The target is a DUF4251 domain-containing protein from Pontibacter.

Target sequence: MKSLLLVCFFFASSLLSHAQLHESKAIYLEALNQYTLQSDSLYAGNRNHESKTIYLELPGDLDGLPDSLNGYRIVILTQENIKQVYRANNNRLIHTKLFPLRVETGRIIISFIPYSGVRKWNGNLDLSLGDGVQVHFQYDCQSESFQYERVVSWGI

Starting nanobody, numbered sequentially along the chain: QVQLVESGGGLVQAGGSLRLSCAASGSTSNINPMGWYRQAPGKQRELVAVILPGGQTAYADSVEGRSTISSDNAKNTVYLQLSSLKPEDTAVYYCNAVLIAPSPSGADEQYWGQGTQVTVSS

Co-folded model of the target and the binder:
């Protein structure tokens, strides 16, 4: 049993260094699932949260995320739409950045940072931050996959 | 219990530089992330910079390009290099850290330092 844990740990590290595109999409989707569930808990009773919309900037070329999840509408911010999305929201919205996954020995960590975003009259964005959320995944030898472990919230 | 001690603050002329340090001690087995906040007179405390898992960093736009957050994991210490300082950077700067519980069902704890004053004269 102890030897199986050591072997599992080595396999997890090796597999992750050769990360596959479709497997990372599944991890990002589960991270977003956990983030939306956490958002209900964090923002309960907040009037600014009543629209239940997450404006999400994705890392790199990540795609395939749903348009809605856990009662939230998911709006992907792109270079093409960002000006119009801000204008439709009085040039102020919570601009959430999803960071590229990070590998730490037997673990995947995905960070979300909800910025307070303001689009100024000159067209520039001003992003202010105060908190963030990490979604942690641990490699599980029985299922031979990374499984959700916990959410870690930080900041104000 | 974790103790955070900031240092490196002081009085500096506009355009100058400072390096702030935050050393963590105590039960520091799993601290992540660590970050810097500031509070100017009459304002709410705001995040300046954070260092995330794998060395990812994020900055407030007000200091991006003028600040660098870094860490020395062997010393459980985080640094904030501030340059091209402006009078509006005058604030008390606070270190923040999260101690992640050893068990997934345990409660994570946030810790704050006492703060270090940065004053930028014109």
């Amino acid at each position: 049993m102890k030897s199986l844990l050591l072997v599992c740990f080595f396999f997890a590290s090796s597999l992750l260094s050769h990360a596959q595109l479709h497997e990372s999409k599944a991890i990002y989707l589960e991270a977003l699932n956990q983030y939306t569930l956490q958002s209900d808990s964090l923002y309960a009773g907040n009037r600014n949260h009543e629209s239940k919309t997450i404006y999400l900037e994705l890392p790199g070329d990540l795609d395939g995320l749903p348009d809605s999840l856990n009662g939230y509408r998911i709006v992907i911010l792109t270079q093409e739409n960002i000006k119009q999305v801000y204008r439709a929201n009085n040039n102020r919205l919570i601009h959430t950045k999803l960071f590229p996954l990070r590998v730490e020995t037997g673990r995947i960590i995905i960070s979300f940072i909800p910025y307070s975003g303001v689009r100024k009259w000159n067209g520039n964005l001003d992003l202010s931050l105060g908190d963030g959320v990490q979604v942690h995944f641990q490699y599980d030898c029985q299922s031979e996959s990374f499984q959700y472990e916990r959410v870690v919230s930080w900041g104000i | 219990q974790v103790q955070l001690v900031e240092s490196g603050g002081g009085l500096v002329q506009a355009g100058g530089s400072l390096r702030l340090s935050c050393a963590a001690s105590g039960s520091t087995s799993n601290i992540n992330p660590m970050g810097w906040y500031r509070q100017a007179p009459g304002k709410q405390r705001e995040l300046v910079a954070v260092i995330l898992p794998g060395g990812q960093t994020a900055y407030a736009d007000s200091v991006e390009g003028r600040s660098t957050i870094s860490s020395d994991n062997a010393k459980n210490t985080v640094y904030l290099q501030l340059s091209s300082l402006k009078p509006e950077d005058t604030a008390v700067y606070y270190c923040n850290a999260v101690l992640i519980a050893p068990s997934p069902s345990g409660a994570d704890e946030q810790y704050w330092g006492q703060g270090t004053q940065v004053t930028v004269s014109s």

The structures and binding effects described here all come from computation, and none has been measured.

The first step is I100L in the binder's CDR3, where isoleucine rests against the target's R150 and V152. Binding holds steady, per the model, and the starting design stays. Leucine keeps V152 but loses R150, and framework Y37 gives up a hydrogen bond to target G130. The similarly sized hydrophobic side chain seems an adequate substitute.

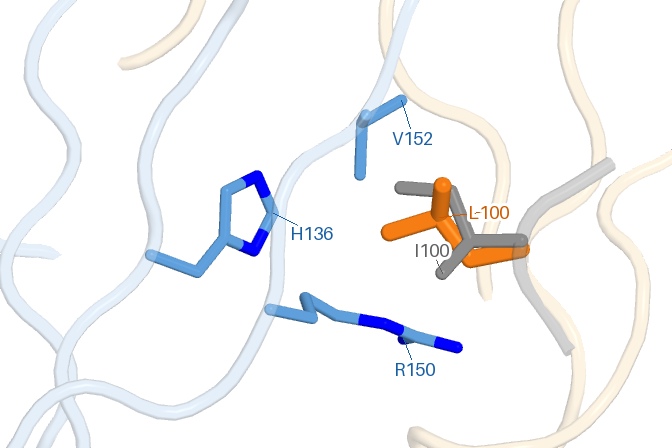
I100L beside target H136, R150 and V152, with the old side chain gray, the new one orange and the target's residues blue. Here and below, any dashes link polar atoms that lie close in one sampled model; a bond that most other predictions lack is treated as absent in the text.

Next comes P53S+I100L+G106L. P53, in CDR2, lies against target I109 and Q134, while G106, in CDR3, has no steady partner. With these mutations, predicted affinity falls sharply. The model cannot place the binder reliably. Since I100L was tolerated alone, suspicion falls on the other two.

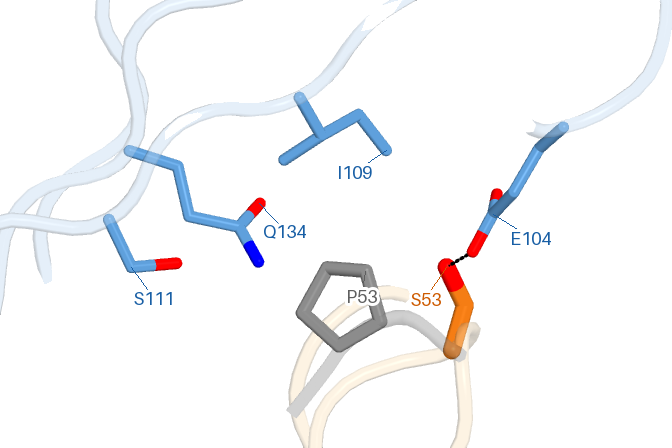
P53S with target E104, I109, S111 and Q134.

P53S alone replaces the ring that touches target I109 and Q134. Relative to the starting design, computed affinity decreases greatly, again without a dependable binding pose. In this sequence, proline's packing or stiffness may be needed to seat CDR2.

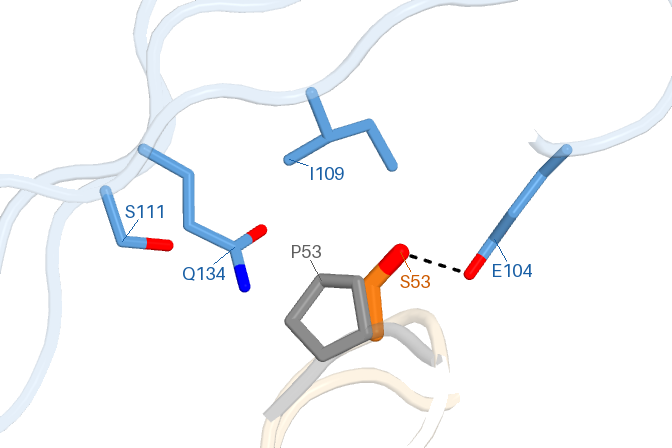
P53S near target E104, I109, S111 and Q134.

P33E+I100V+P104Y changes three contacts: CDR1's P33 with target W154, I100 with target R150 and V152, and CDR3's P104 with target E149. The combination is predicted to be strongly affinity-reducing. No convincing complex emerges. Putting a charge against tryptophan could be costly, but the three effects cannot be separated.

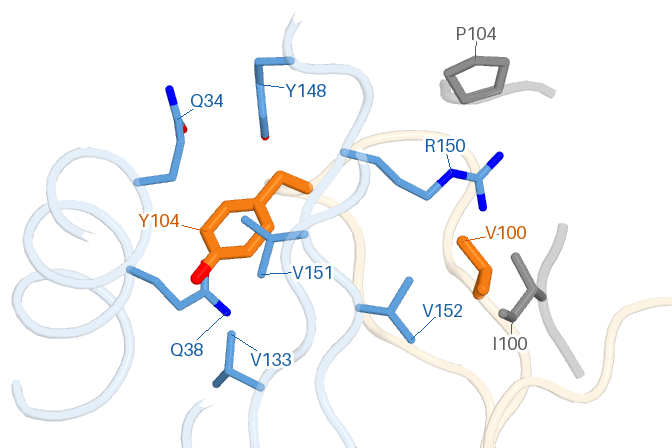
P104Y and I100V laid onto the earlier design's pose, with target residues including Y148, R150, V151 and V152.

In N32Y+Y59L+D108K, CDR1's N32 grazes target I109, Q134 and V152, CDR2's Y59 grazes target Y115 and L129, and CDR3's D108 forms a salt bridge with target R150. Modelled binding drops steeply, and the binder's position becomes uncertain. Lysine would turn an attraction to R150 into repulsion, a plausible cause that this step does not isolate.

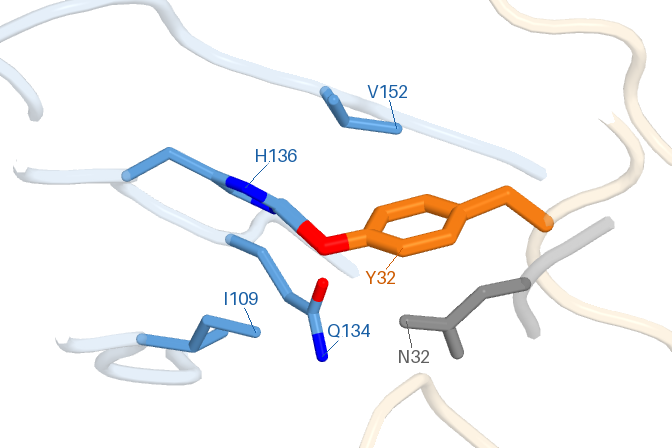
N32Y with target I109, Q134, H136 and V152.

N30R+I31L+G55D alters two CDR1 residues and one in CDR2, none in steady contact with the target. Predicted affinity climbs, and this becomes the best design so far. L31 and D55 still have no stable partner, R30 sits near the like-charged target R150, and I100 loses its contact with that arginine. These contacts do not explain the gain.

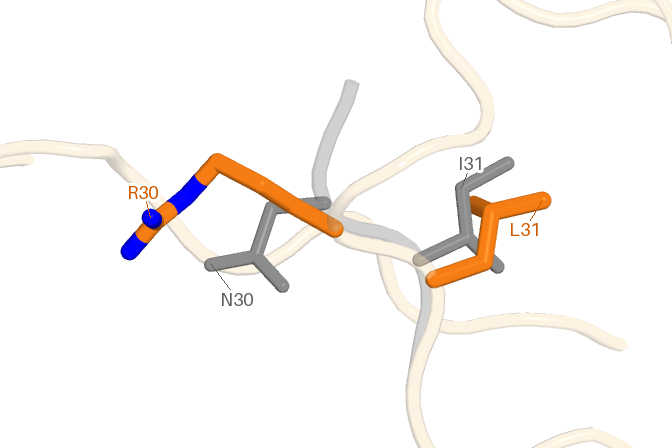
N30R and I31L, with no target residue close enough to draw.

On this new background, A101I enlarges a CDR3 residue whose backbone hydrogen-bonds to target R150. Computed affinity decreases against the best design so far. The bond survives, but isoleucine adds no packing and binder P104 loses target E149. Its branched bulk may shift the loop.

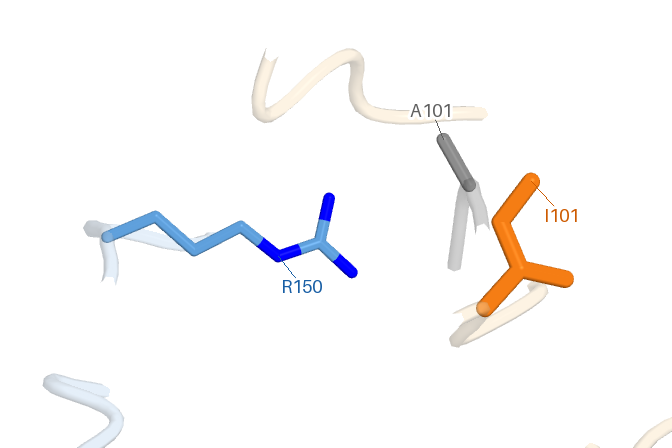
A101I beside target R150.

A58L lengthens a CDR2 side chain that touches target F99. The model classes it as affinity-reducing. Leucine reaches target I113 and L129 as well, but framework Y37 and L47 lose hydrogen bonds to the backbone of target G130 and L129, and binder L52 loses F99. The extra bulk seems to gain local packing by displacing its neighbors.

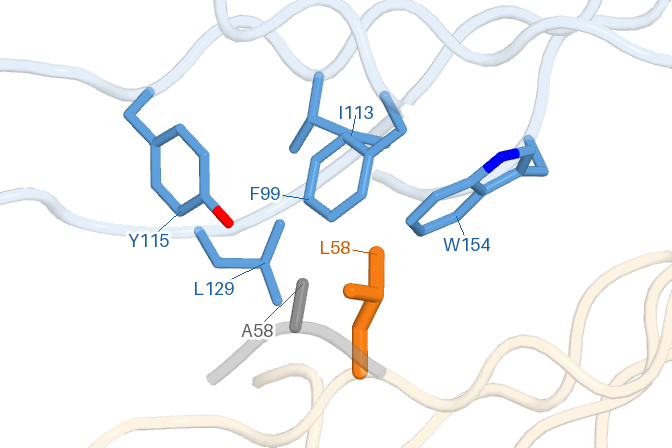
A58L among target F99, I113, Y115, L129 and W154.

L52R replaces the CDR2 leucine nestled against target F99 and W154. Binding drops heavily, per the model, which finds no reliable pose. This aromatic patch probably suits a hydrophobic side chain much better than a charged one.

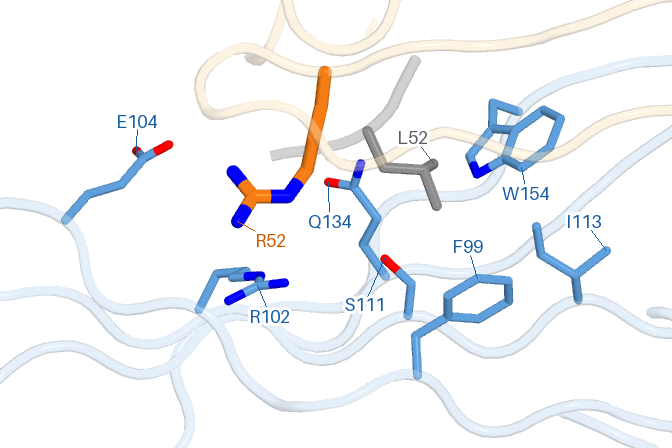
L52R laid onto the earlier design's pose, with target residues including F99, R102 and W154.

Y59H+S103P+P104L takes in the lightly engaged Y59 and two CDR3 residues: S103, whose backbone bonds to target R150, and P104, which touches target E149. Here predicted affinity slips. H59 remains a glancing contact, P103 lacks the hydrogen bond and L104 has no steady partner. Framework Y37, L47 and D61 also lose hydrogen bonds to the target's backbone, so the cost may be spread across the interface.

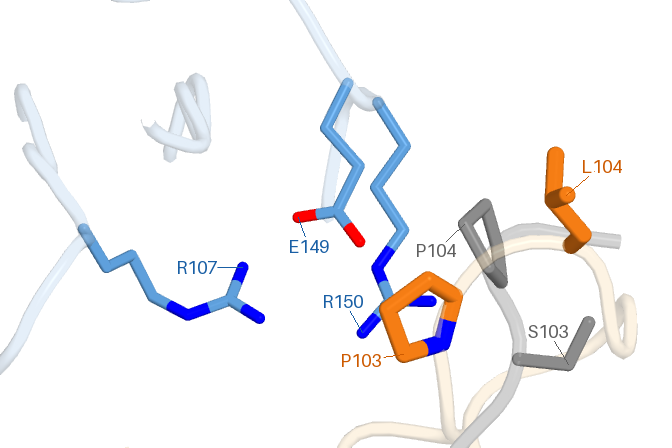
S103P and P104L near target R107, E149 and R150.

P53S returns, again removing the proline beside target I109 and Q134, but now with R30, L31 and D55 present. Computed affinity increases, giving a new best design so far. Serine only brushes target R102, E104, I109 and Q134, but binder L52 gains target S111 and I113, and P33 gains Q134. A101 loses its bond to target R150. Serine may let CDR2 settle closer, though the same mutation was very damaging earlier. Its value evidently depends on the three intervening changes, perhaps nearby D55.

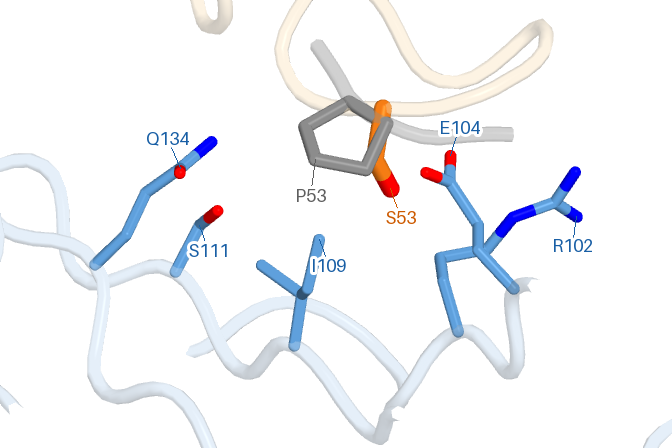
P53S with target R102, E104, I109, S111 and Q134.

Q56Y+A101Y+P104Y introduces three tyrosines. CDR2's Q56 lies against target F99 and R102 and hydrogen-bonds to the backbone of target P100, while binder A101 and P104 now only skim R150. The set is predicted to be severely affinity-reducing, with no trustworthy pose. Crowding or the loss of glutamine's bond could be responsible.

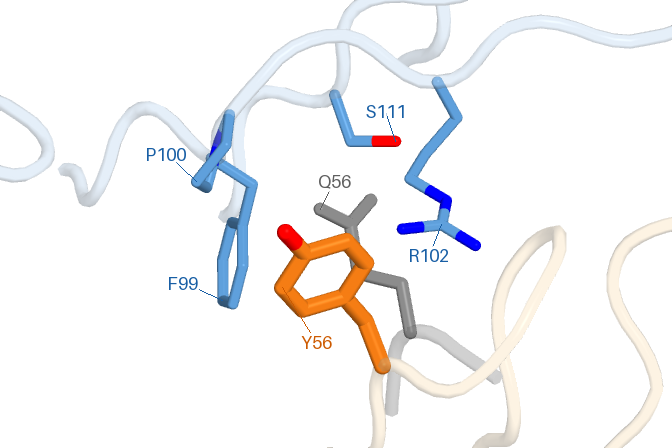
Q56Y beside target F99, P100, R102 and S111.

G106L changes a glycine whose backbone now hydrogen-bonds to target R150. Modelled binding drops sharply. Leucine makes only faint contact with the arginine, and binder L47 loses its backbone bond to target L129. Glycine likely permits a CDR3 shape that leucine cannot easily adopt.

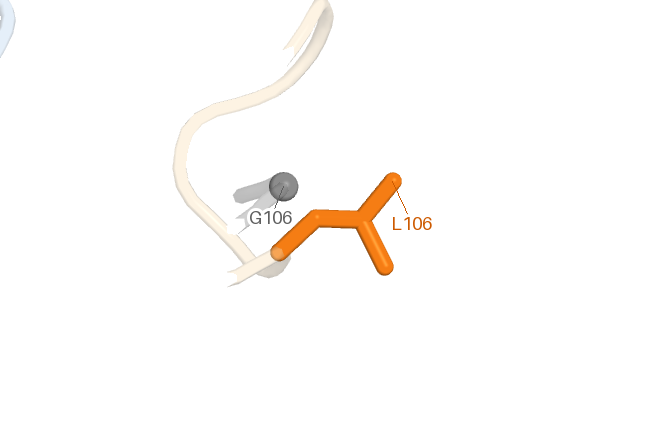
G106L, with no target residue close enough to draw.

P33W puts a large aromatic where proline fits against target Q134 and W154. With it, expected affinity falls a long way. Tryptophan keeps both partners, hydrogen-bonds to Q134 and reaches target V152, yet binder L47 loses W154 and G106 loses its bond to R150. A compact residue probably leaves room for the rest of the interface to fit.

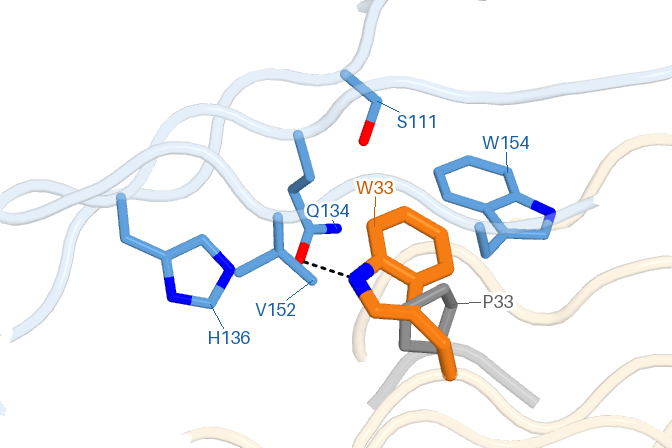
P33W among target S111, Q134, H136, V152 and W154.

I100L gets another try, with isoleucine once more touching target R150 and V152. Computed affinity is maintained, and the best design so far is unchanged. Leucine again keeps only V152, while a backbone bond to R150 passes from binder G106 to A101. Hydrophobic contact with V152 appears to be this position's main job.

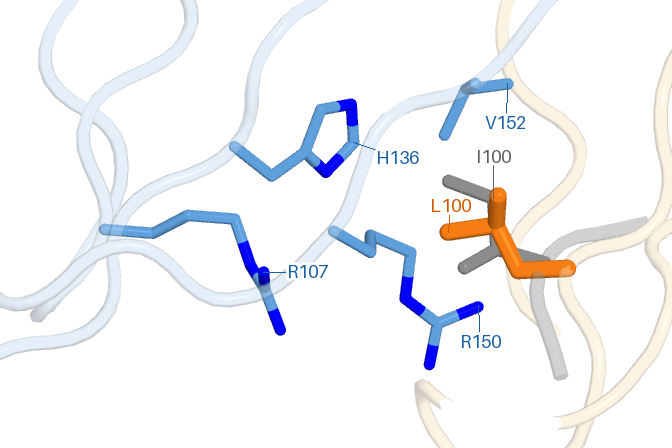
I100L with target R107, H136, R150 and V152.

A101P replaces an alanine in marginal contact with target R150. The model classes it as affinity-enhancing, and it is carried forward. Proline presses against R150, and binder R30 now touches target R107, hydrogen-bonds to H136 and forms a salt bridge with E149. A few contacts go, including L47's backbone bond to target L129. Unlike isoleucine, proline restrains the backbone, which may hold CDR3 in a favorable shape.

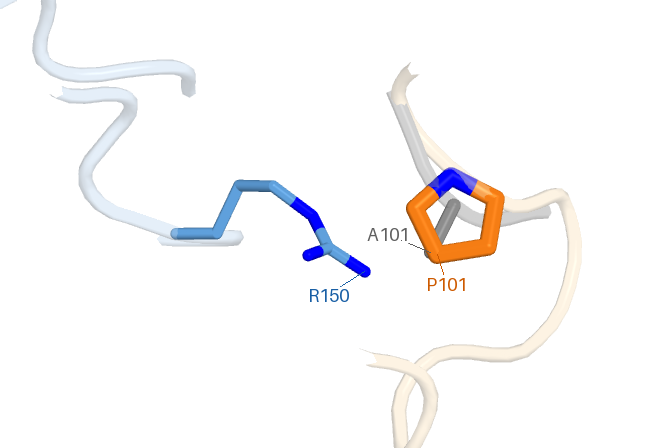
A101P beside target R150.

L52D replaces a leucine that now contacts target F99, S111, I113 and W154, with a backbone bond to Q134. Predicted binding drops steeply, leaving no credible pose. Both charge signs have now fared poorly here, which suggests that this largely nonpolar site resists burying a charge.

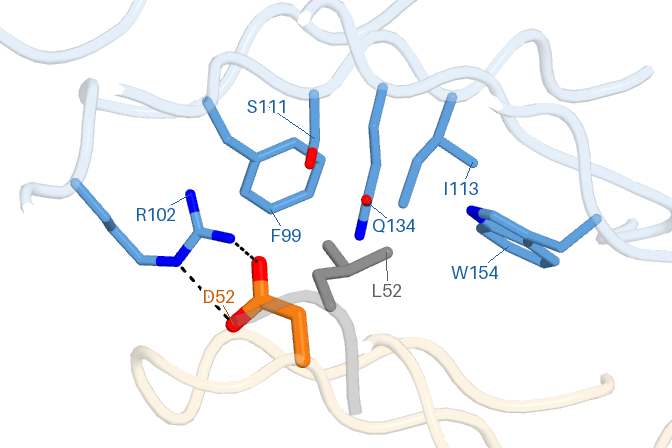
L52D among target F99, R102, S111, I113, Q134 and W154.

The best design overall carries N30R+I31L+P53S+G55D+A101P. It is predicted to bind far better than the starting nanobody, with a confidently modelled interface.

Final sequence: QVQLVESGGGLVQAGGSLRLSCAASGSTSRLNPMGWYRQAPGKQRELVAVILSGDQTAYADSVEGRSTISSDNAKNTVYLQLSSLKPEDTAVYYCNAVLIPPSPSGADEQYWGQGTQVTVSS

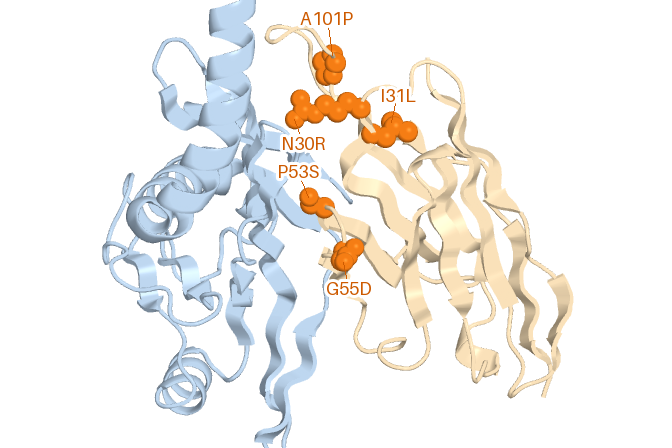
The final complex, with the target pale blue, the binder pale orange and side chains that differ from the start shown as orange spheres.

The predictions favor a snug hydrophobic cover for the target's W154, supplied by binder P33, L47, V50, L52 and V98. Position 52 needs a nonpolar side chain that also reaches target F99 and I113, while 33 and 58 do best kept small. Either isoleucine or leucine at 100 serves target V152, and framework Y37 and W112 cover target I156.

The other anchor is target R150, held by a salt bridge from binder D108, packing from P101 and backbone hydrogen bonds from S103, P104 and G106. The model prefers proline at 101 and glycine at 106. Around the edges, polar binder residues find partners: R30 with target E149 and H136, N32 with Q134, Q56 with the backbone of P100, and S53 with E104, although that serine helps only once N30R+I31L+G55D is in place.

The predictions argue against a charge at 52, against bulk at 33, 58 or 106 and, less certainly, against reversing the charge at 108. Extra contacts at one position are a poor trade when they loosen the rest of the interface.